# Fitting a nanobody to a DUF2922 domain

A phenylalanine in a loop of the target meets several side chains of the starting nanobody, in a site that also spans a strand and a helix. The target is a DUF2922 domain-containing protein from Anaerosphaera. Every structure and every effect on binding here comes from computation, not experiment.

Target: MENAKSLELELSDVNEKVLKLSMFDPKDDIAREDIVNFEQAIVSSNVFLGPTGNIKEVSKAYIKEINIKEIL

Starting nanobody: QVQLVESGGGLVQAGGSLRLSCVVSGSISSNNLLGWYRQAPGKQRELVAAILFGRYLIYVDSVKGRFTISKDNAKKTVYLQMNSLKPEDTADYFCNLLDLDNPTDHVWGQGTQVTVSS

The two are predicted to dock like this:
């Protein structure tokens, strides 16, 4: 049985508006420090822009996992 | 020295498809974010899709399910397959390489124009 996994991220800009991202095929044990390292790089580089300005933080991160079991 | 060269843009009818290519020259570390951004006239640049560490595929919601990012390591090329194109996808598309160890020193390509007509 093969699982579909994604890490769902909400990046808040300086005006509290959210950019939503999906990251596919995350490591099974993705840690808080991985998220913090990504956040620091994005905030430092300004390569991602939010809806109304620069990204200030990752405000939410969660794993979404979908399992499909075929009955027929 | 790292350089990025985009290609594959053009004019296409709504509902059509295009594949963009970004060829990377030079040496890059594995600790990177390499991806596609776009900017429409009068709008700010926005992320479209990226590959983190050469492995994790990142998409914004507006393109999820329509665009696919992929790479060919032998050709040092990152692709953006754009399907079900809409007029709202009209923009200049840029490739960017970000070294996560030196995040303020990232590299942009020259861009390639995509125009989607209704």
């Amino acid at each position: 049985m093969e699982n579909a996994k994604s890490l769902e991220l909400e990046l808040s800009d300086v005006n509290e508006k959210v950019l939503k991202l999906s990251m596919f095929d995350p490591k099974d044990d993705i840690a808080r420090e991985d998220i913090v390292n990504f956040e620091q790089a994005i905030v430092s580089s300004n390569v991602f822009l939010g809806p109304t300005g620069n990204i200030k933080e990752v405000s939410k991160a969660y794993i979404k996992e979908i399992n499909i079991k075929e009955i027929l | 020295q790292v350089q990025l060269v985009e290609s594959g843009g053009g004019l296409v009818q709504a509902g059509g498809s295009l594949r963009l290519s970004c060829v990377v020259s030079g040496s890059i570390s594995s600790n990177n974010l390499l991806g596609w951004y776009r900017q429409a006239p009068g709008k700010q640049r926005e992320l479209v899709a990226a590959i983190l560490f050469g492995r994790y595929l990142i998409y914004v919601d507006s393109v999820k399910g329509r665009f696919t990012i992929s790479k060919d390591n032998a050709k040092k090329t990152v692709y953006l397959q754009m399907n079900s194109l809409k007029p709202e996808d009209t923009a200049d598309y840029f490739c960017n390489l970000l070294d996560l160890d030196n995040p303020t020193d990232h590299v942009w390509g020259q861009g390639t124009q995509v125009t989607v007509s209704s």

Residues are numbered sequentially along each chain, not by an antibody scheme. Mutations are always in the binder, and each mutant is compared with the working design, the best so far.

## Mutant 1

Q: Is L52F + R55K + L57M + L98D predicted to be bad news for binding?

A: Yes, it is, and the starting sequence remains the working design. There, CDR2's L52 touches target F38, R55 grazes target K27, and L57 forms a backbone hydrogen bond with target F24. CDR3's L98 rests on target S45. The mutant cannot be placed reliably, so no single mutation can be blamed.

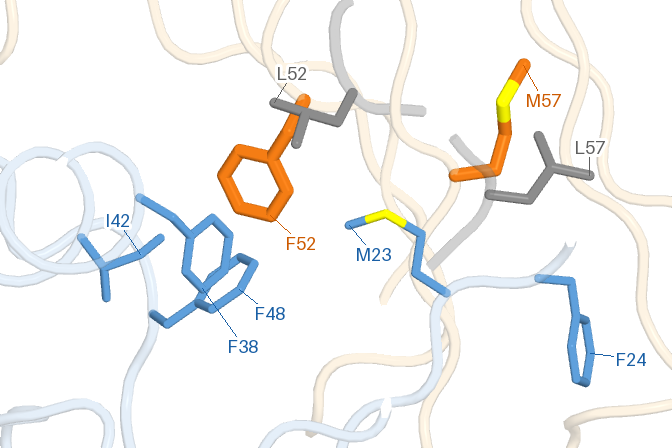
L52F and L57M near target M23, F24 and F38, with old side chains gray, new ones orange and target residues blue. In every panel, a dashed line is a polar contact in that particular model; some don't hold up in repeat predictions, and the text doesn't count them.

## Mutant 2

Q: What is the expected effect of L52Y on binding?

A: It is expected to enhance binding, and it joins the working design. The CDR2 leucine touches only target F38, whereas tyrosine also reaches target M23. The larger ring probably fills this hydrophobic patch better, outweighing the contacts that binder L100 and P103 lose with the target's helix.

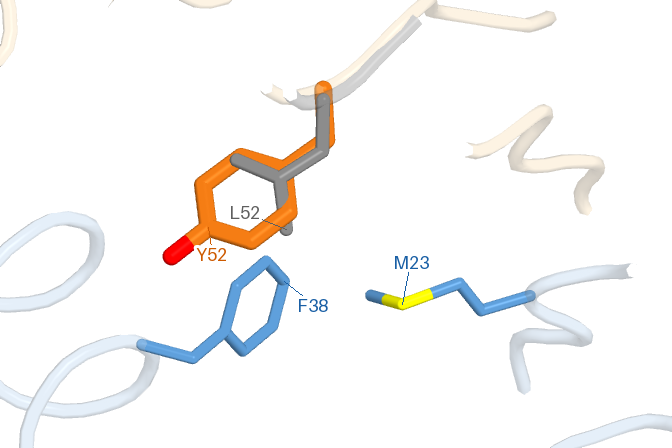
L52Y beside target M23 and F38.

## Mutant 3

Q: Is predicted binding worse or better with L33E + R55P?

A: Much worse, so the pair is dropped. In CDR1, L33 lies against target F48, while glutamate shifts to target V47, plausibly a poor neighbor for a charge. Proline removes binder R55's hydrogen bond to the backbone of target D25. The framework also loses contacts with the target's loop, and either mutation could be responsible.

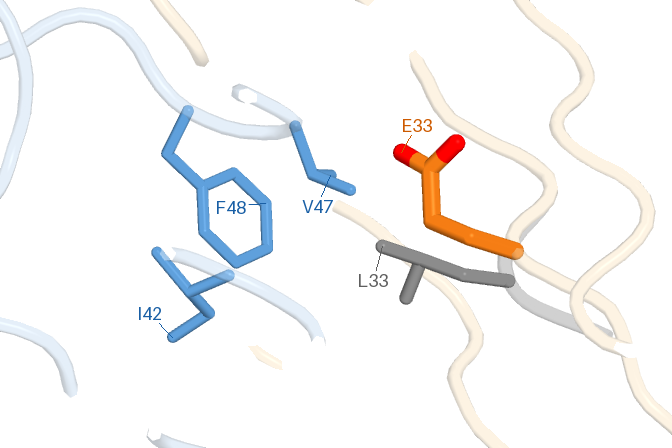
L33E with target I42, V47 and F48.

## Mutant 4

Q: Is R55W bad news for predicted binding?

A: Yes, predicted binding weakens, and arginine stays. Binder R55 hydrogen-bonds to the backbone of target D25, while tryptophan finds no lasting partner. In this version of CDR2, the swap seems to give up a polar contact for nothing.

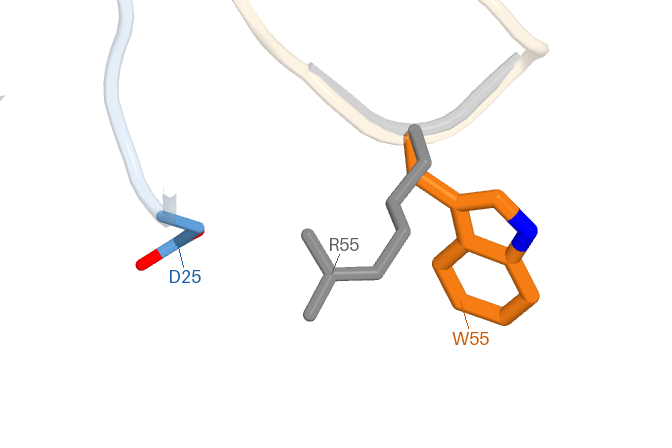
R55W near target D25.

## Mutant 5

Q: How is L33F + Y59N + L98M + P103W expected to affect binding?

A: It is expected to diminish binding greatly and is discarded. In the working design, L33 meets target F48, and CDR2's Y59 covers target F24 while pairing backbones with target S22. In CDR3, L98 and P103 lie near target S45. The mutant has no trustworthy placement, which leaves the cause open.

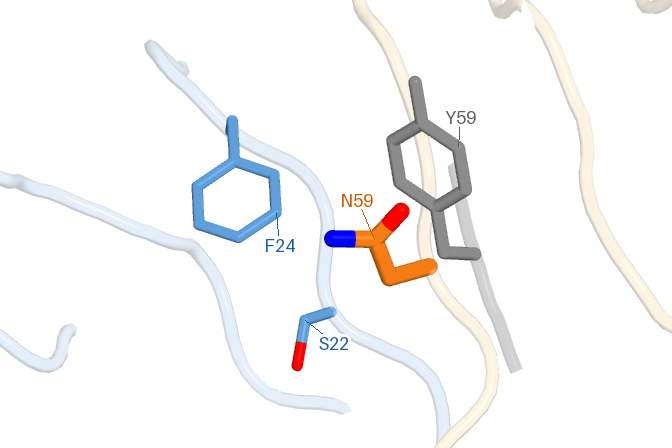
Y59N beside target S22 and F24.

## Mutant 6

Q: Is modelled binding worse or better with Y59K?

A: Worse, so tyrosine is retained. Lysine keeps both the backbone bond to target S22 and the contact with target F24, but the binder's framework K64 loses its hold on those same residues. The ring may help organize this corner, or a second lysine may repel binder K64.

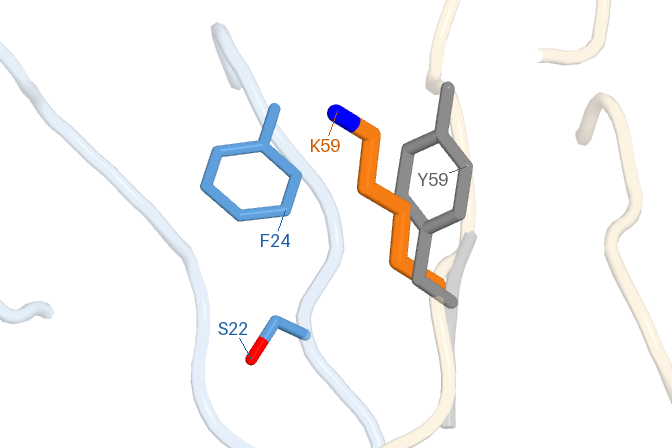
Y59K with target S22 and F24.

## Mutant 7

Q: Is Y52R + Y56K + I58V + P103R predicted to be bad news for binding?

A: Yes, very bad, and none of it is kept. Binder Y52, Y56 and I58 surround target M23, with Y52 and I58 also meeting target F38, while binder P103 only skims the helix. Putting charges over that hydrophobic patch may be costly, but the modelled complex is too uncertain to show it.

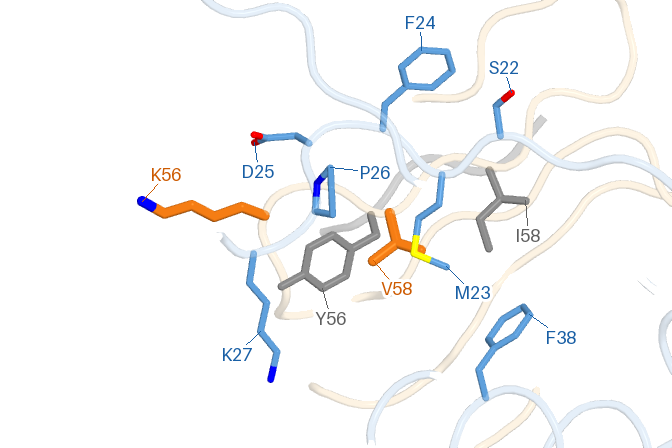
Y56K and I58V, laid onto the earlier design's pose, near target M23, P26 and F38.

## Mutant 8

Q: What effect on binding is expected from H106S?

A: Essentially none is expected, and histidine stays. CDR3's H106 hydrogen-bonds to the backbone of target S45 and touches target S45 and V47, whereas serine merely brushes V47. Binder P103 gains a contact with target S44. Either that compensates, or the histidine contributes little.

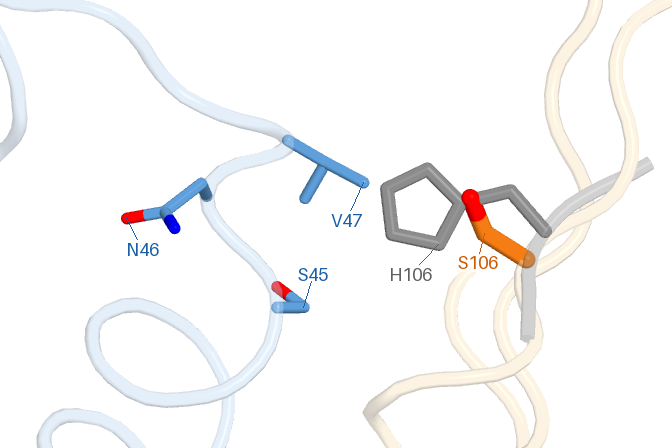
H106S near target S45, N46 and V47.

## Mutant 9

Q: Is predicted binding worse or better with Y52A?

A: Far worse, so Y52 remains. Alanine cannot reach target M23 or F38, and binder R55 ends up against the like charge of target K27. Tyrosine outdoes both leucine and alanine as a single change, suggesting that this position needs bulk.

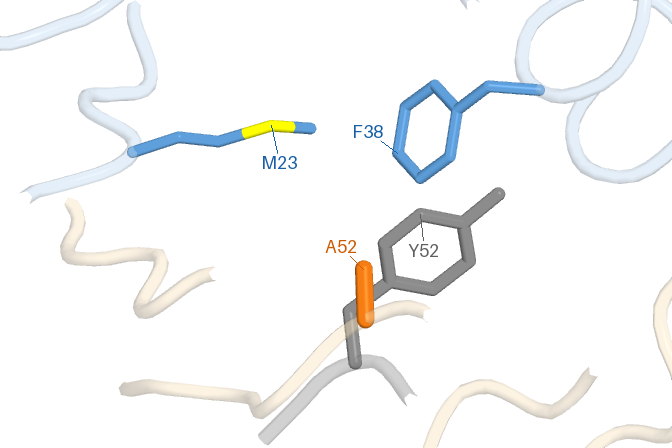
Y52A with target M23 and F38.

## Mutant 10

Q: Is N31Y + Y56R bad news for predicted binding?

A: No, the prediction is good news, and both mutations enter the working design. Binder Y56 touches target M23 and P26. Arginine keeps these, extends to target D25 and K27, and hydrogen-bonds to the D25 backbone as binder R55 lets go of it. CDR1 position 31 stays off the target with either residue. Arginine's reach is the likelier explanation, though it is not tested alone.

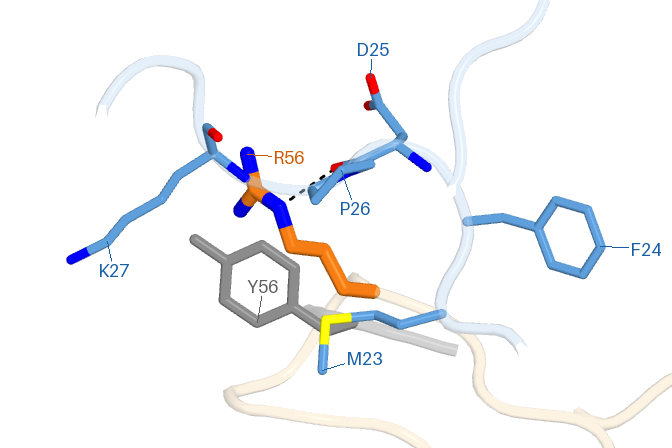
Y56R along target M23, D25, P26 and K27.

## Mutant 11

Q: What is the expected effect of R56M + I58V on binding?

A: It is expected to diminish binding, and the pair is set aside. Methionine still meets target M23 and P26 but gives up target D25 and K27, including the hydrogen bond. Valine keeps isoleucine's partners, target L21 and M23, with less bulk. Either the lost bond or looser packing could matter in this setting.

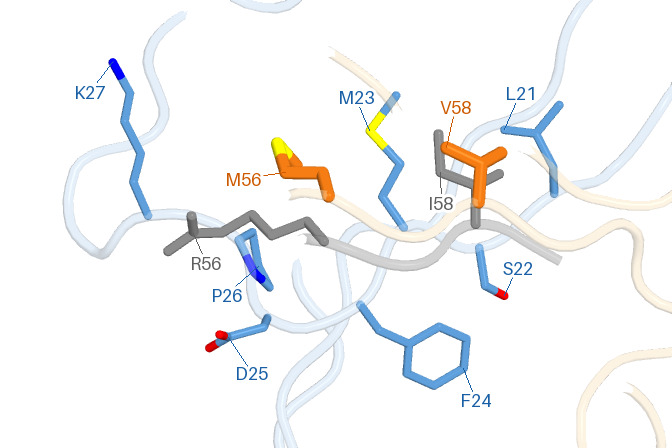
R56M and I58V beside target L21, M23, D25, P26 and K27.

## Mutant 12

Q: Is computed binding worse or better with I58K + Y59I + L100Y + P103F?

A: Much worse, and the working design stands. Binder I58 and Y59 line the target's strand from L21 to F24, while CDR3's L100 and P103 rest on target A41. A charge against the strand or rings crowding the helix could do harm, but no dependable complex emerges to tell these apart.

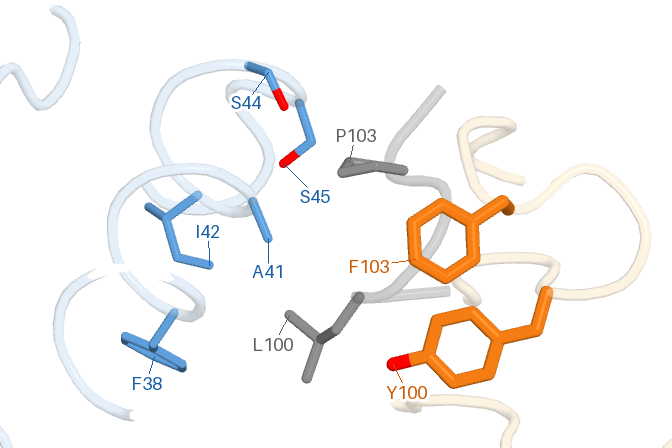
P103F and L100Y, laid onto the earlier design's pose, near target A41, S44 and S45.

## Mutant 13

Q: Is G54E + R55W + R56M + L98V predicted to be bad news for binding?

A: No, it is predicted to be good news, and this becomes the working design. Where binder R55 has no stable contact, tryptophan lies against target M23, K27, I30 and D34. Methionine at 56 leaves target D25, P26 and K27, keeps M23 and gains F38. Binder position 54 stays clear of the target, and valine at 98 touches target V47 as leucine does.

CDR2 appears to reseat: binder L57 loses its backbone bond to target F24, and binder A50 now reaches target F48. R55W and R56M each appear in an earlier losing mutant, so any benefit probably depends on their neighbors. No mutation can take sole credit.

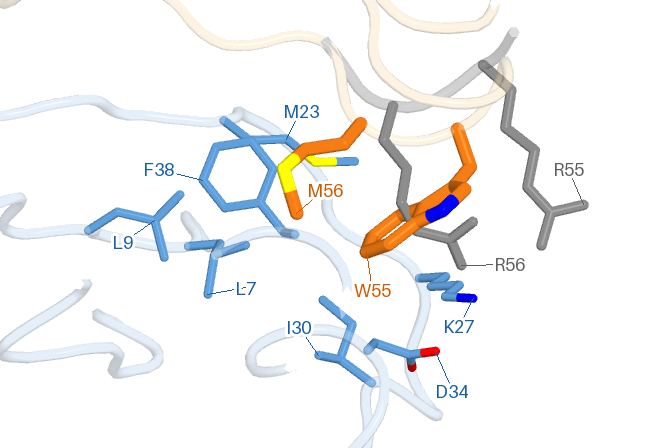
R56M and R55W among target M23, K27, I30, D34 and F38, with the old binder laid onto the new pose.

## Mutant 14

Q: How is L33A + L57F + V98P + L100Y expected to affect binding?

A: It is expected to diminish binding sharply and is not kept. Alanine at 33 still touches target F48 but trades I42 for V47, and tyrosine at 100 loses target A41. Phenylalanine at 57 only skims the strand, much as leucine does, and proline at 98 keeps target V47. Framework Y37 and L47 both leave target F48, so disturbed packing around that ring is a plausible cause.

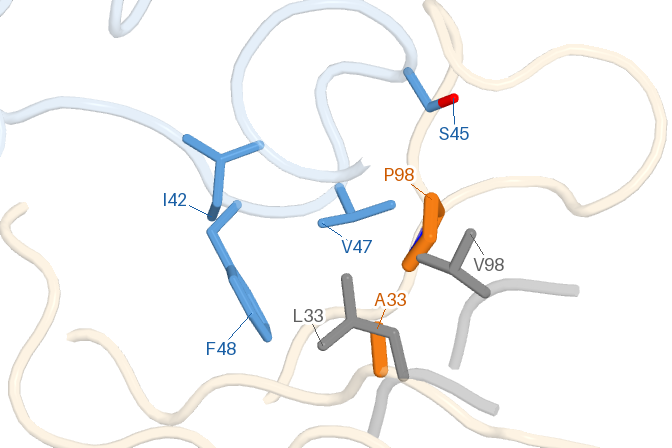
L33A and V98P near target I42, V47 and F48.

## Mutant 15

Q: Is predicted binding worse or better with L57Y + H106D?

A: Neither; it is about unchanged, as is the working design's sequence. Binder position 57 just grazes target S22 and M23 with either residue. Aspartate loses histidine's bond to the backbone of target S45 and only brushes target V47. As with H106S, that bond appears dispensable.

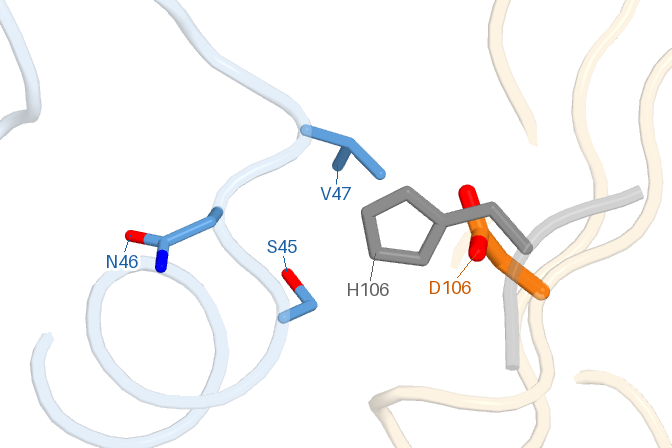
H106D beside target S45, N46 and V47.

## Mutant 16

Q: Is Y59L + V98M bad news for modelled binding?

A: Yes, the predicted loss is large, and both are dropped. Leucine keeps the backbone bond to target S22 and adds contact with target F24, while methionine touches target V47 as valine does. Elsewhere, binder L33 loses target I42, binder A50 loses target F48, and binder Y52 loses a hydrogen bond to the target F38 backbone. The binder may be shifting toward the strand at the helix's expense, though either mutation could drive this.

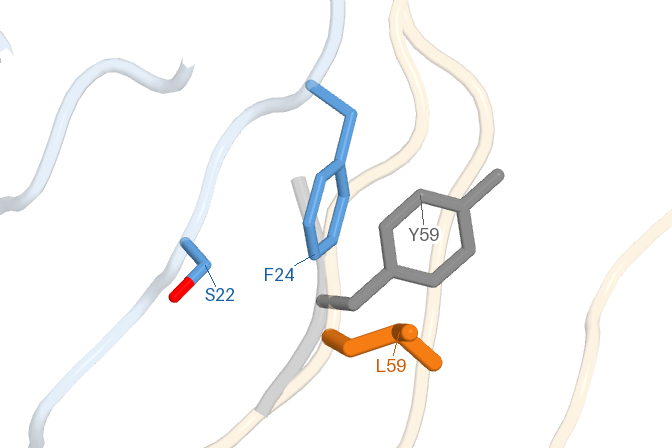
Y59L with target S22 and F24.

## Mutant 17

Q: What effect on binding is expected from I28T?

A: Little or none is expected, and isoleucine stays. Neither residue at this CDR1 position engages the target, which probably explains the indifference.

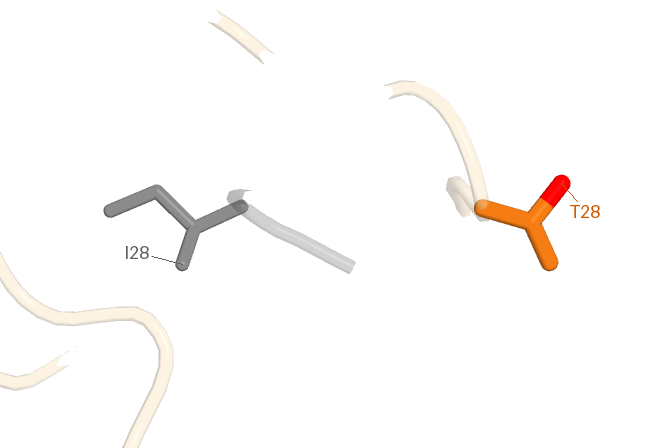
I28T, with the old binder laid onto the new pose and no target residue close enough to draw.

## What the target wants

The best design is mutant 13, which carries N31Y + L52Y + G54E + R55W + Y56M + L98V relative to the start. It is predicted to bind far better, with a confidently modelled interface.

Final nanobody: QVQLVESGGGLVQAGGSLRLSCVVSGSISSYNLLGWYRQAPGKQRELVAAIYFEWMLIYVDSVKGRFTISKDNAKKTVYLQMNSLKPEDTADYFCNLVDLDNPTDHVWGQGTQVTVSS

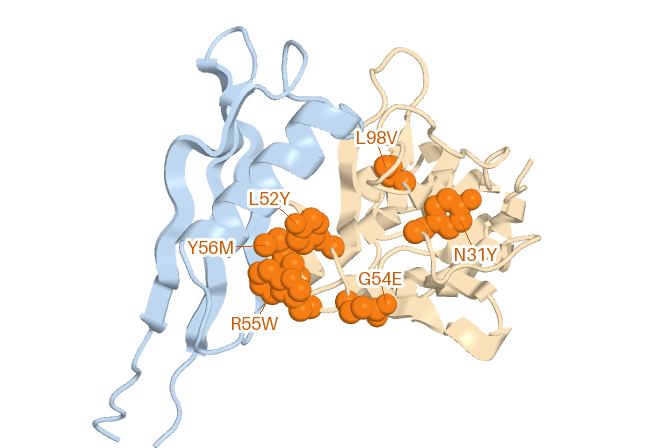
The final complex, with the target pale blue, the binder pale orange and side chains that differ from the start as orange spheres.

The predictions favor large, uncharged CDR2 side chains around target M23 and F38. Binder Y52 has the clearest support: it ends up against target F38 and A41, hydrogen-bonding to the backbone of target N37 and F38. Binder W55 and M56 cover target M23 in the final combination, although tryptophan fails as a lone change beside Y56, and arginine also serves at 56 in the earlier arrangement.

Target F48 is best modelled within a hydrophobic cradle of binder L33, Y37, L47, A50 and I58, with V98 and W108 on neighboring target V47. At the strand, the predictions favor tyrosine at binder position 59, whose backbone pairs with target S22. Binder positions 28 and 106, and probably 57, tolerate the substitutions tried.

The changes to avoid are alanine at 52 and lysine at 59, each predicted to weaken binding alone. Every mutant that replaces binder L33 or I58 also fares worse, though always alongside other mutations.